# A nanobody against a bacterial glutaredoxin family protein

The target was a bacterial glutaredoxin family protein: MNQVVVYSKPDCGLCDELKAQLQRLQRVHPFEWREVNILENAVAYEKFKEEIPVVFINGKKAFKYHLDEEEFLKRLRRAR

The starting nanobody (VHH) was: EVQLVESGGGLVQAGGSLRLSCVASGINFSGSLMAWYRQPPGNERDWVATIYGGTITYADSVKGRFTVSRDNAKNTLYLQMNSLEPEDTATYYCWDWVEIIWGQGTLVTVSS

Modelled complex:
Amino acid sequence: MNQVVVYSKPDCGLCDELKAQLQRLQRVHPFEWREVNILENAVAYEKFKEEIPVVFINGKKAFKYHLDEEEFLKRLRRAR
Amino acid sequence: EVQLVESGGGLVQAGGSLRLSCVASGINFSGSLMAWYRQPPGNERDWVATIYGGTITYADSVKGRFTVSRDNAKNTLYLQMNSLEPEDTATYYCWDWVEIIWGQGTLVTVSS
Repeated sequence: MNQVVVYSKPDCGLCDELKAQLQRLQRVHPFEWREVNILENAVAYEKFKEEIPVVFINGKKAFKYHLDEEEFLKRLRRAR
Repeated sequence: EVQLVESGGGLVQAGGSLRLSCVASGINFSGSLMAWYRQPPGNERDWVATIYGGTITYADSVKGRFTVSRDNAKNTLYLQMNSLEPEDTATYYCWDWVEIIWGQGTLVTVSS
């Protein structure tokens, strides 16, 4: 099972779109995902405040701002 | 300085058990999102398990055999590995999703 983490914040339209995209994909494809709210974590805030939303798959940065569904699914298949 | 140090790896026969430790320094351990990964020889790193707060999730390949726990007083994350199989042979890494840091890894070799 792949582990996906999204770094985001409230009141972020791109973040909301990306999270909705992940929810739709998760209904059909097996993976776990979680959100880290950078406003609640100073280390994450300093690292990502100008890059959100940022997506990591199994410890590797995969996307920022937008998620390409075809490439995302391809990376999930490699990371089995 | 933030650092993760894994230990407890070694050689074990199939069916055996090992407990791995990951000692974290320089982080707020109780609130962290952490995980165990493993890298079999010649392969990519594979996710093993994740812990966030009181919730732990496991990869299907290890579910029922591996158990994650933590001791916040010791800043240590544990991976108890039971019923080991040769396919579990790998270097095991702990990972911190907040600090974006890997440990150095600890080698587990399971012989048949």

The site spanned the target's strand residues Q3, V5, Y7, R34, V36 and F56, helical residues V43, A44, K47 and F48, and loop residues including M1, N41, N58 and G59. The binder's CDR3 lay across this surface, with CDR1 and CDR2 near target R34 and Q3, and framework residues against the loops. Numbering is sequential along each chain and follows no antibody scheme.

All structures and binding effects described here were computed, not measured. Each trial mutated the current lead, the best design up to that point, and was compared with it.

## CDR3 and the aromatic patch

Trial 1 made W95H+W97N+V98Y. Binder W95 rested on target G59, and V98 grazed target N41, V43 and A44. W97 lay against target V5, F56, N58 and G59, with a backbone hydrogen bond to Y7. The variant underperformed the starting design in silico and could not be placed reliably. Losing large aromatic surfaces was a plausible cause, though no mutation was isolated.

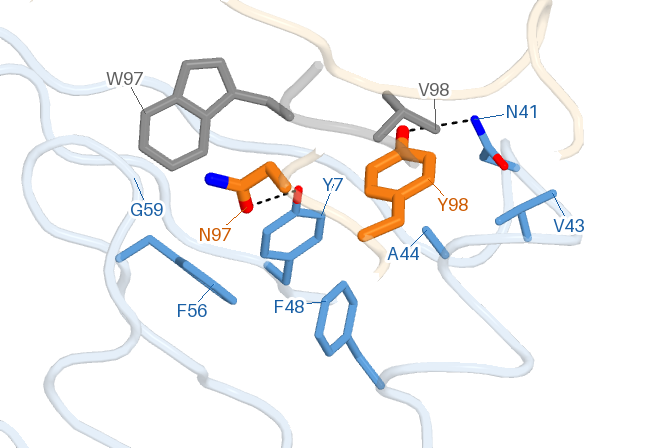
W97N and V98Y, with old side chains in gray, new ones in orange, and target residues including Y7, V43 and F56 in blue. Only one of the repeated predictions is pictured each time, with dashes for its possible hydrogen bonds; the description keeps to bonds found in a majority of the models.

Trial 2 combined T55D+T57A+W97N. Binder T55 had no stable partner, T57 brushed target Q3 and R34, and W97 covered the surface around target V5 and F56. Predicted binding was weaker, and the binding mode was uncertain. The W97N mutation shared with trial 1 cast suspicion on the loss of the indole ring.

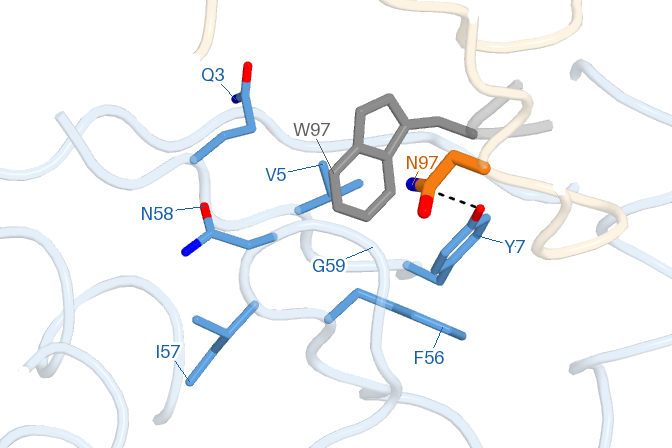
W97N beside target V5, Y7, F56, N58 and G59.

Trial 3 tested I100L alone, where the isoleucine sat against target Y7, K47, F48 and F56. The variant was a far better predicted binder and became the current lead. Leucine kept the same partners, and binder D46 gained a salt bridge to target R80. Moving the side chain's branch point may have eased its fit among the rings in this background.

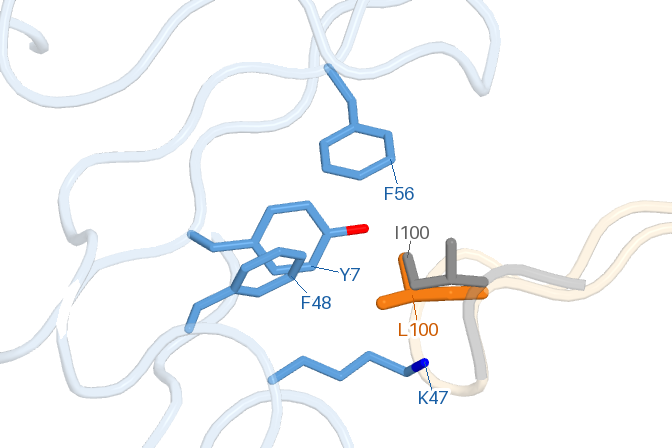
I100L among target Y7, K47, F48 and F56.

Trial 4 introduced L33N+E99D+L100F. Binder L33 leaned on target R34, E99 skimmed target V43 and K47, and L100 occupied the aromatic patch. The combination was predicted to be very harmful, and no dependable complex emerged. Phenylalanine may have been too bulky, or asparagine too polar.

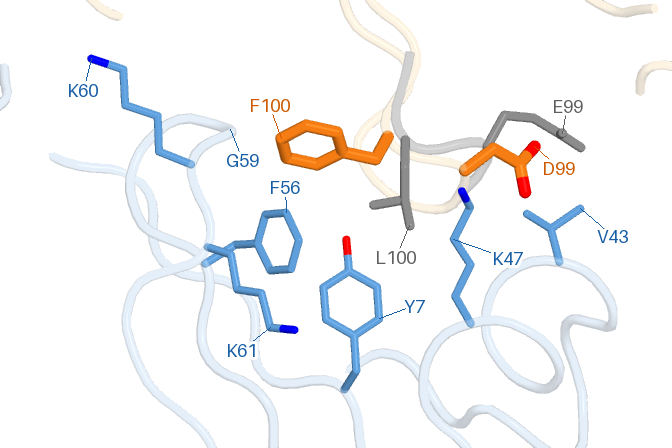
L100F and E99D near target Y7, V43, K47 and F56, with the variant superimposed on the earlier design's pose.

## The CDR loops around target R34 and V36

Trial 5 made L33D+T50P+V98P. Binder L33 contacted target R34, T50 lightly met target Q3 and R34, and V98 now rested on target N41. Predicted binding was much weaker, with no trustworthy placement. Prolines restrict the backbone and could have distorted CDR2 or CDR3, while aspartate removed nonpolar surface.

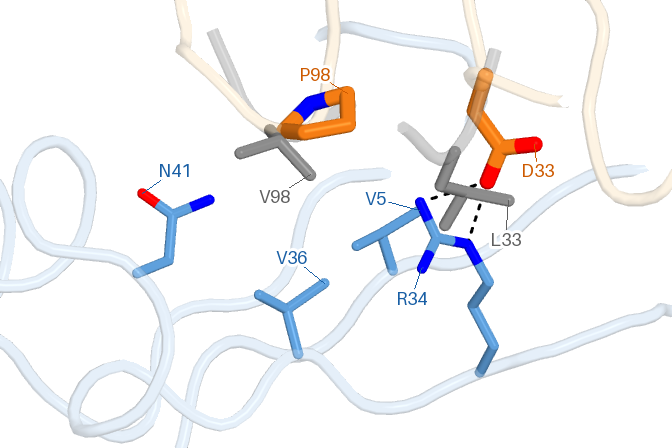
V98P and L33D with target V5, R34, V36 and N41.

Trial 6 applied N28S+S32Y+L100I. Neither CDR1 residue had a lasting target contact, while L100 touched target Y7, K47, F48 and F56. This variant outperformed the current lead in silico and replaced it. The restored isoleucine also reached target A44, and binder W102 gained a hydrogen bond to the backbone of target G59. S28 and Y32 formed no stable contacts. Since trial 3 had favored leucine, the CDR1 mutations may have acted indirectly, but the contacts did not settle this.

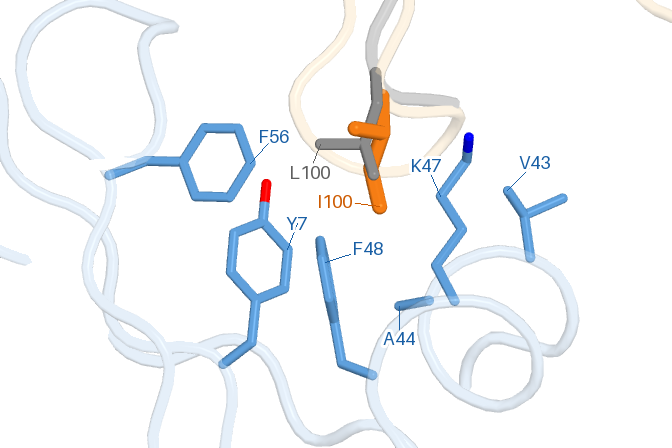
L100I surrounded by target Y7, A44, K47, F48 and F56.

Trial 7 combined Y52A+W97D+I100K. Binder Y52 lay on target R34, while W97 and I100 covered the surface around target V5, F48 and F56. The result was a far poorer predicted binder whose position could not be resolved. Burying charges against nonpolar residues costs them their hydration, which likely contributed.

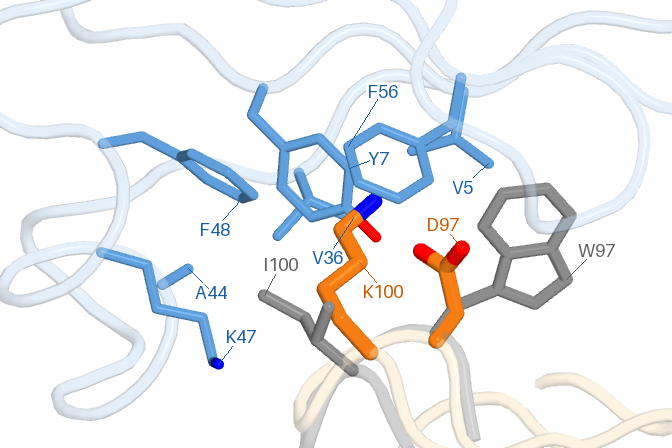
W97D and I100K near target V5, Y7, F48 and F56, with the variant overlaid on the earlier design's pose.

Trial 8 introduced F29S+Y52W+V98I. Binder F29 had no regular partner, Y52 touched target R34, and V98 touched target N41. Predicted binding was stronger, and all three mutations were carried forward. W52 stayed on target R34, while I98 settled against target V36 and V43. Binder E99 gained a backbone hydrogen bond to target K47, and W102 lost its bond to target G59. Isoleucine's extra carbon plausibly helped it reach the valines, although its share was not isolated.

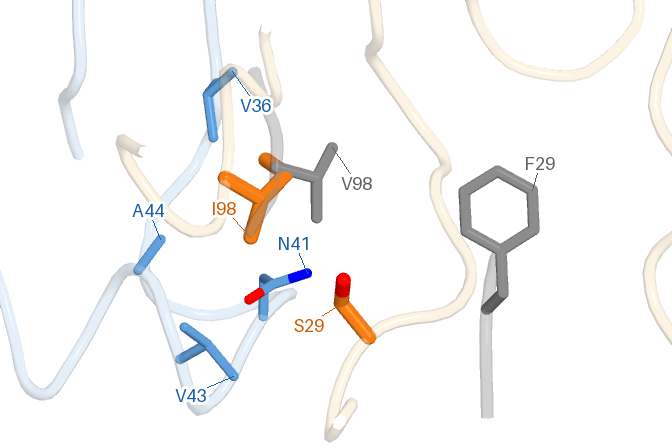
V98I and F29S, shown with target V36, N41, V43 and A44.

Trial 9 made L33M+T50I+I98L. Binder L33 now only grazed target V5, R34 and V36, T50 brushed target Q3 and R34, and I98 pressed on target V36 and V43. The variant underperformed badly in silico. M33 had no stable contact, I50 met target Q3, and L98 shifted to target N41. Binder Y37 traded its hydrogen bond to target N58 for one to the G59 backbone, among other rearrangements. Leucine's departure from the valines suggested that shape mattered as well as hydrophobicity.

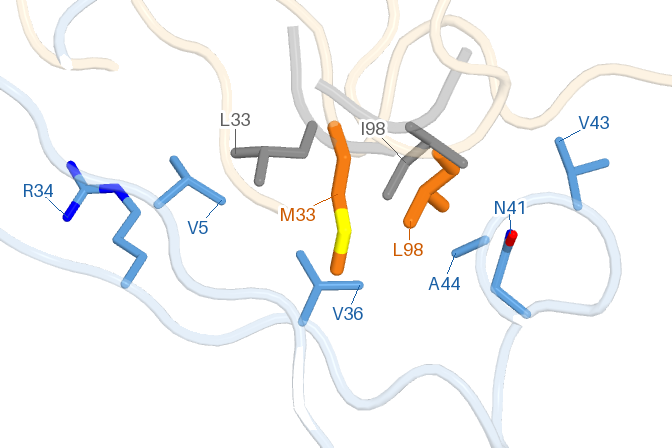
I98L and L33M near target V5, R34, V36, N41 and V43.

Trial 10 tested L33K+T50S+W52L, all near target R34, which W52 lay against and L33 and T50 touched lightly. These mutations were expected to hurt greatly, and the model gave no reliable arrangement. Lysine may have been repelled by the arginine, which also lost its aromatic neighbor.

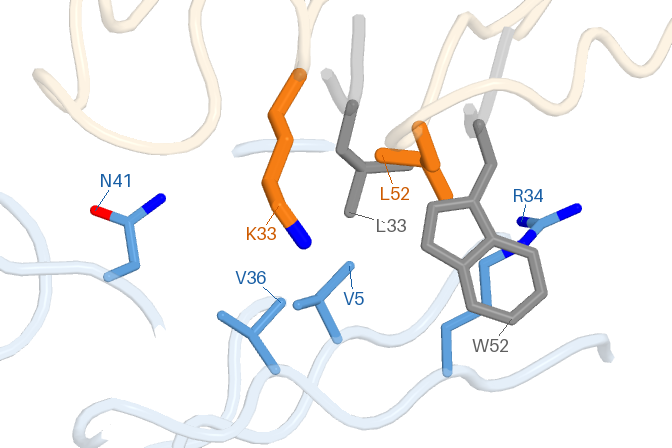
W52L and L33K beside target V5, R34 and V36.

## CDR3 between the strands and the helix

Trial 11 combined S28W+W97M+I98V. Binder S28 lacked a consistent contact, W97 spanned target Q3, V5, F56, N58 and G59, and I98 met target V36 and V43. Predicted binding was far weaker, leaving the geometry uncertain. Both CDR3 replacements were nonpolar but smaller, so they may have left the surface underfilled.

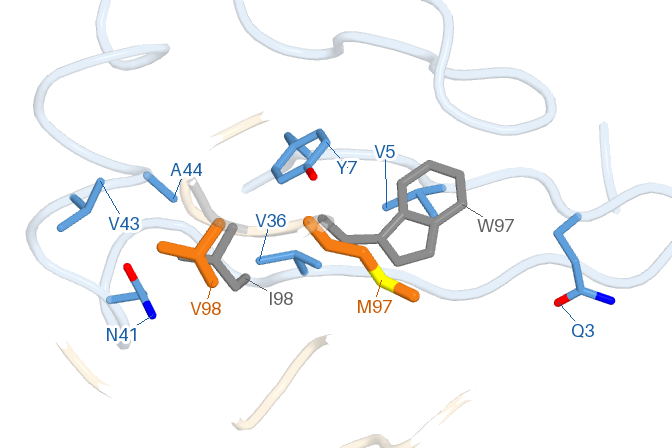
W97M and I98V with target Q3, V5, Y7, V36 and V43.

Trial 12 made I100F alone, at an isoleucine then touching target K47, F48 and F56. The mutation was predicted to be strongly harmful. Phenylalanine kept those partners and added target Y7. Elsewhere, despite some new packing, binder E99 lost its backbone bond to target K47, W102 left target G59, and W97 left target Q3. The rigid ring probably displaced its neighbors, a reminder that touching more residues need not mean fitting better.

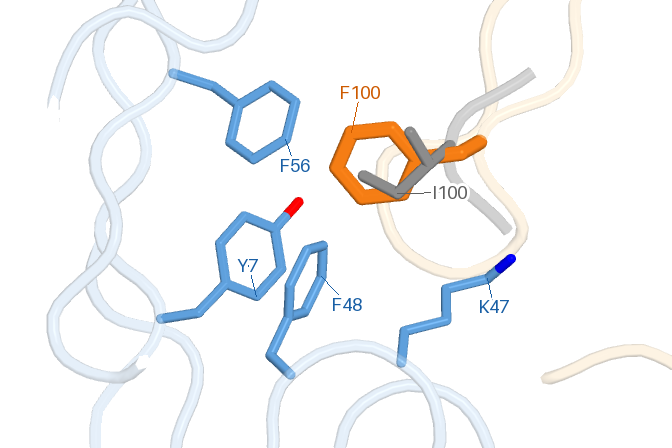
I100F against target Y7, K47, F48 and F56.

Trial 13 introduced L33E+T50I+I98T. Binder L33 and T50 made glancing contacts with the target's strands, and I98 rested on target V36 and V43. This was a much poorer predicted binder, with no convincing docking. Glutamate might have paired with target R34, but polar groups at 33 and 98 probably suited the nearby valines poorly.

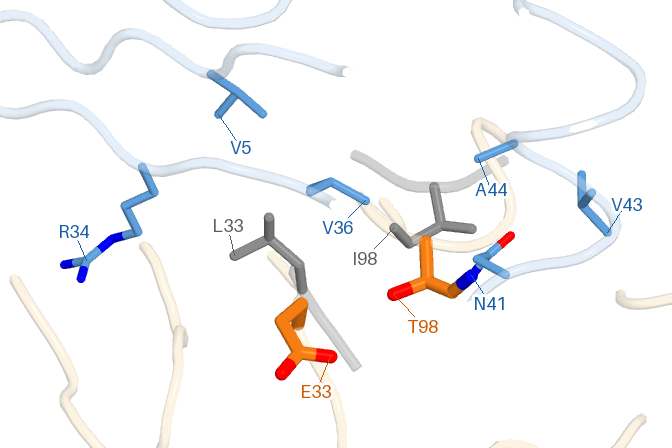
I98T and L33E near target V5, R34, V36 and V43.

Trial 14 tested I98H alone, again replacing the side chain on target V36 and V43. The variant underperformed by a wide margin in silico and had no well-defined placement. Here position 98 alone was responsible, likely because a flat, polar ring matched the valines less well than a branched aliphatic chain.

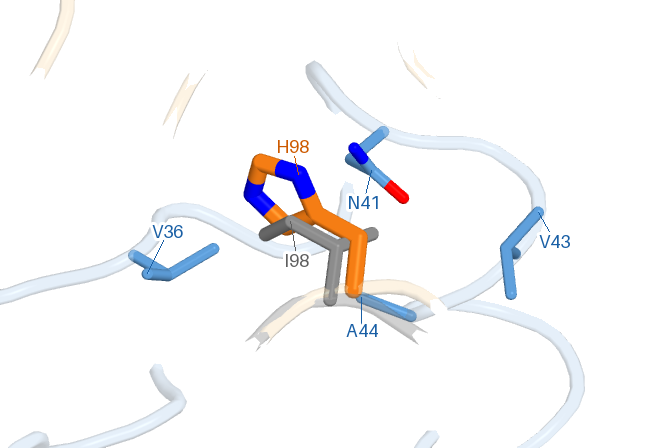
I98H beside target V36, N41, V43 and A44.

## The strand surface around target V5

Trial 15 made L33F+W52A+G53S. Binder L33 skimmed target V5, R34 and V36, W52 lay on target R34, and G53 had no persistent partner. The set was predicted to be helpful and gave the new current lead. F33 packed against target V5, R34 and V36, whereas A52 only grazed R34, and binder W97 lost contact with target Q3. Phenylalanine seemed to fill space that leucine had left open, perhaps using room freed at 52, but these mutations were not tested singly.

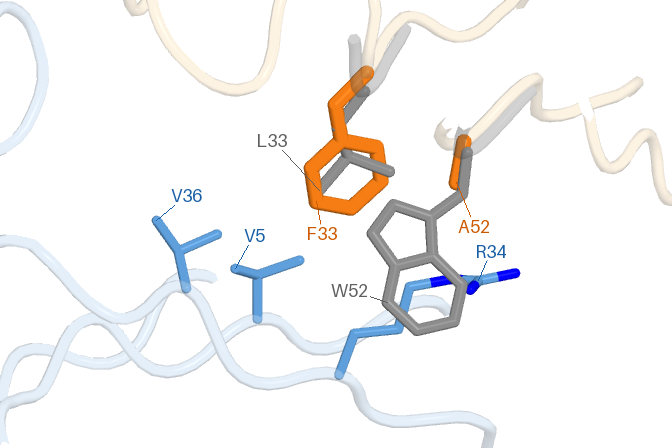
L33F and W52A facing target V5, R34 and V36.

Trial 16 combined F33L+T57Y+W97V. Binder F33 covered target V5, R34 and V36, T57 brushed R34, and W97 lay across target V5, F56, N58 and G59. Predicted binding was much weaker. L33 retained only target R34, which Y57 merely skimmed. V97 kept target V5 and the backbone bond to Y7 but lost the rest, and binder Y37 and E99 lost their hydrogen bonds. Shrinking the aromatic side chains probably loosened the wider interface.

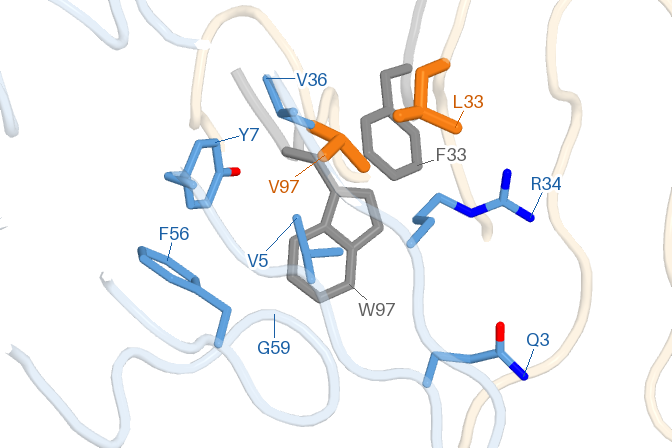
W97V and F33L with target V5, Y7, R34, V36 and F56.

Trial 17 applied I56T+W97A+I98V. Binder I56 made no sustained contact, W97 bridged target V5, F56, N58 and G59, and I98 touched target V36 and V43. The mutations were expected to hurt severely. T56 remained unengaged, A97 kept only the backbone bond to target Y7, and V98 moved to target N41. Hydrogen bonds elsewhere were reshuffled. The backbone bond evidently did not need tryptophan, suggesting that the indole's value lay in its packing.

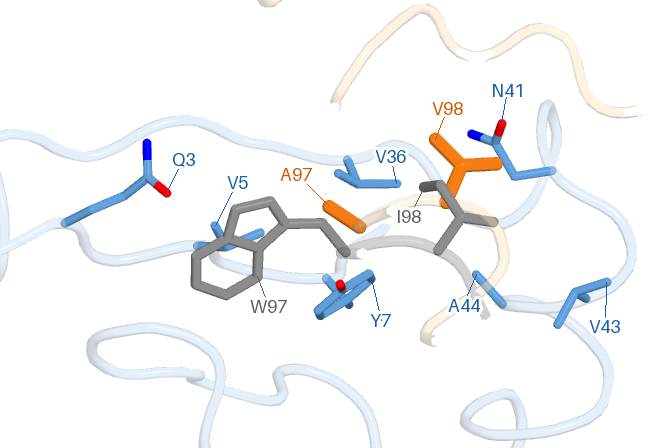
W97A and I98V near target V5, Y7, V36, N41 and V43.

## The whole interface

The best design came from trial 15 and was a far better predicted binder than the start, with a confidently modelled interface. It carried N28S+F29S+S32Y+L33F+Y52A+G53S+V98I, position 100 having returned to isoleucine.

Its sequence was: EVQLVESGGGLVQAGGSLRLSCVASGISSSGYFMAWYRQPPGNERDWVATIASGTITYADSVKGRFTVSRDNAKNTLYLQMNSLEPEDTATYYCWDWIEIIWGQGTLVTVSS

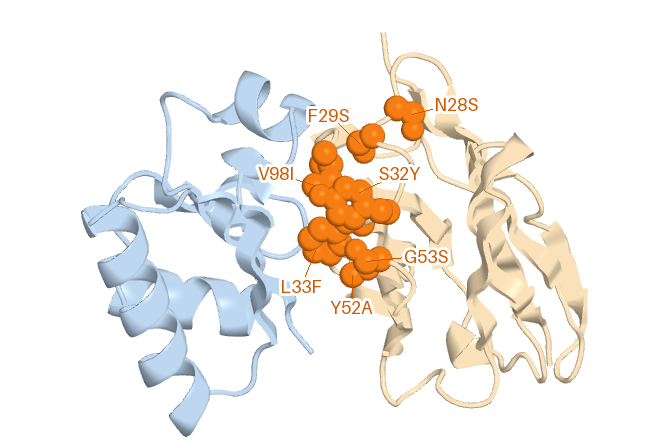
The whole final complex, with the target in pale blue, the binder in pale orange, and side chains that differ from the start as orange spheres.

The predictions favored a closely fitted nonpolar interface carried by binder positions 33, 97, 98 and 100. Tryptophan suited 97, reaching from target V5 and F56 to the N58 and G59 loop. Every variant replacing it fared worse, although each had other mutations too. Isoleucine suited 98, against target V36 and V43, and isoleucine or leucine suited 100, among target Y7, K47, F48 and F56. Phenylalanine at 33, accompanied by a small residue at 52, covered target V5, R34 and V36.

Around this core, the favored model had hydrogen bonds from binder Y37 to target N58 and from W102 to the target G59 backbone, plus backbone bonds from W97 to target Y7 and from E99 to target K47. Binder W47 covered target M1 and Q3, and W95 lay on target F56 and G59.

The clearest things to avoid were histidine at 98 and phenylalanine at 100, each predicted to be very harmful alone. Combined mutations also argued, less directly, against polar or charged residues at the core positions, smaller side chains at 97, and prolines at 50 or 98.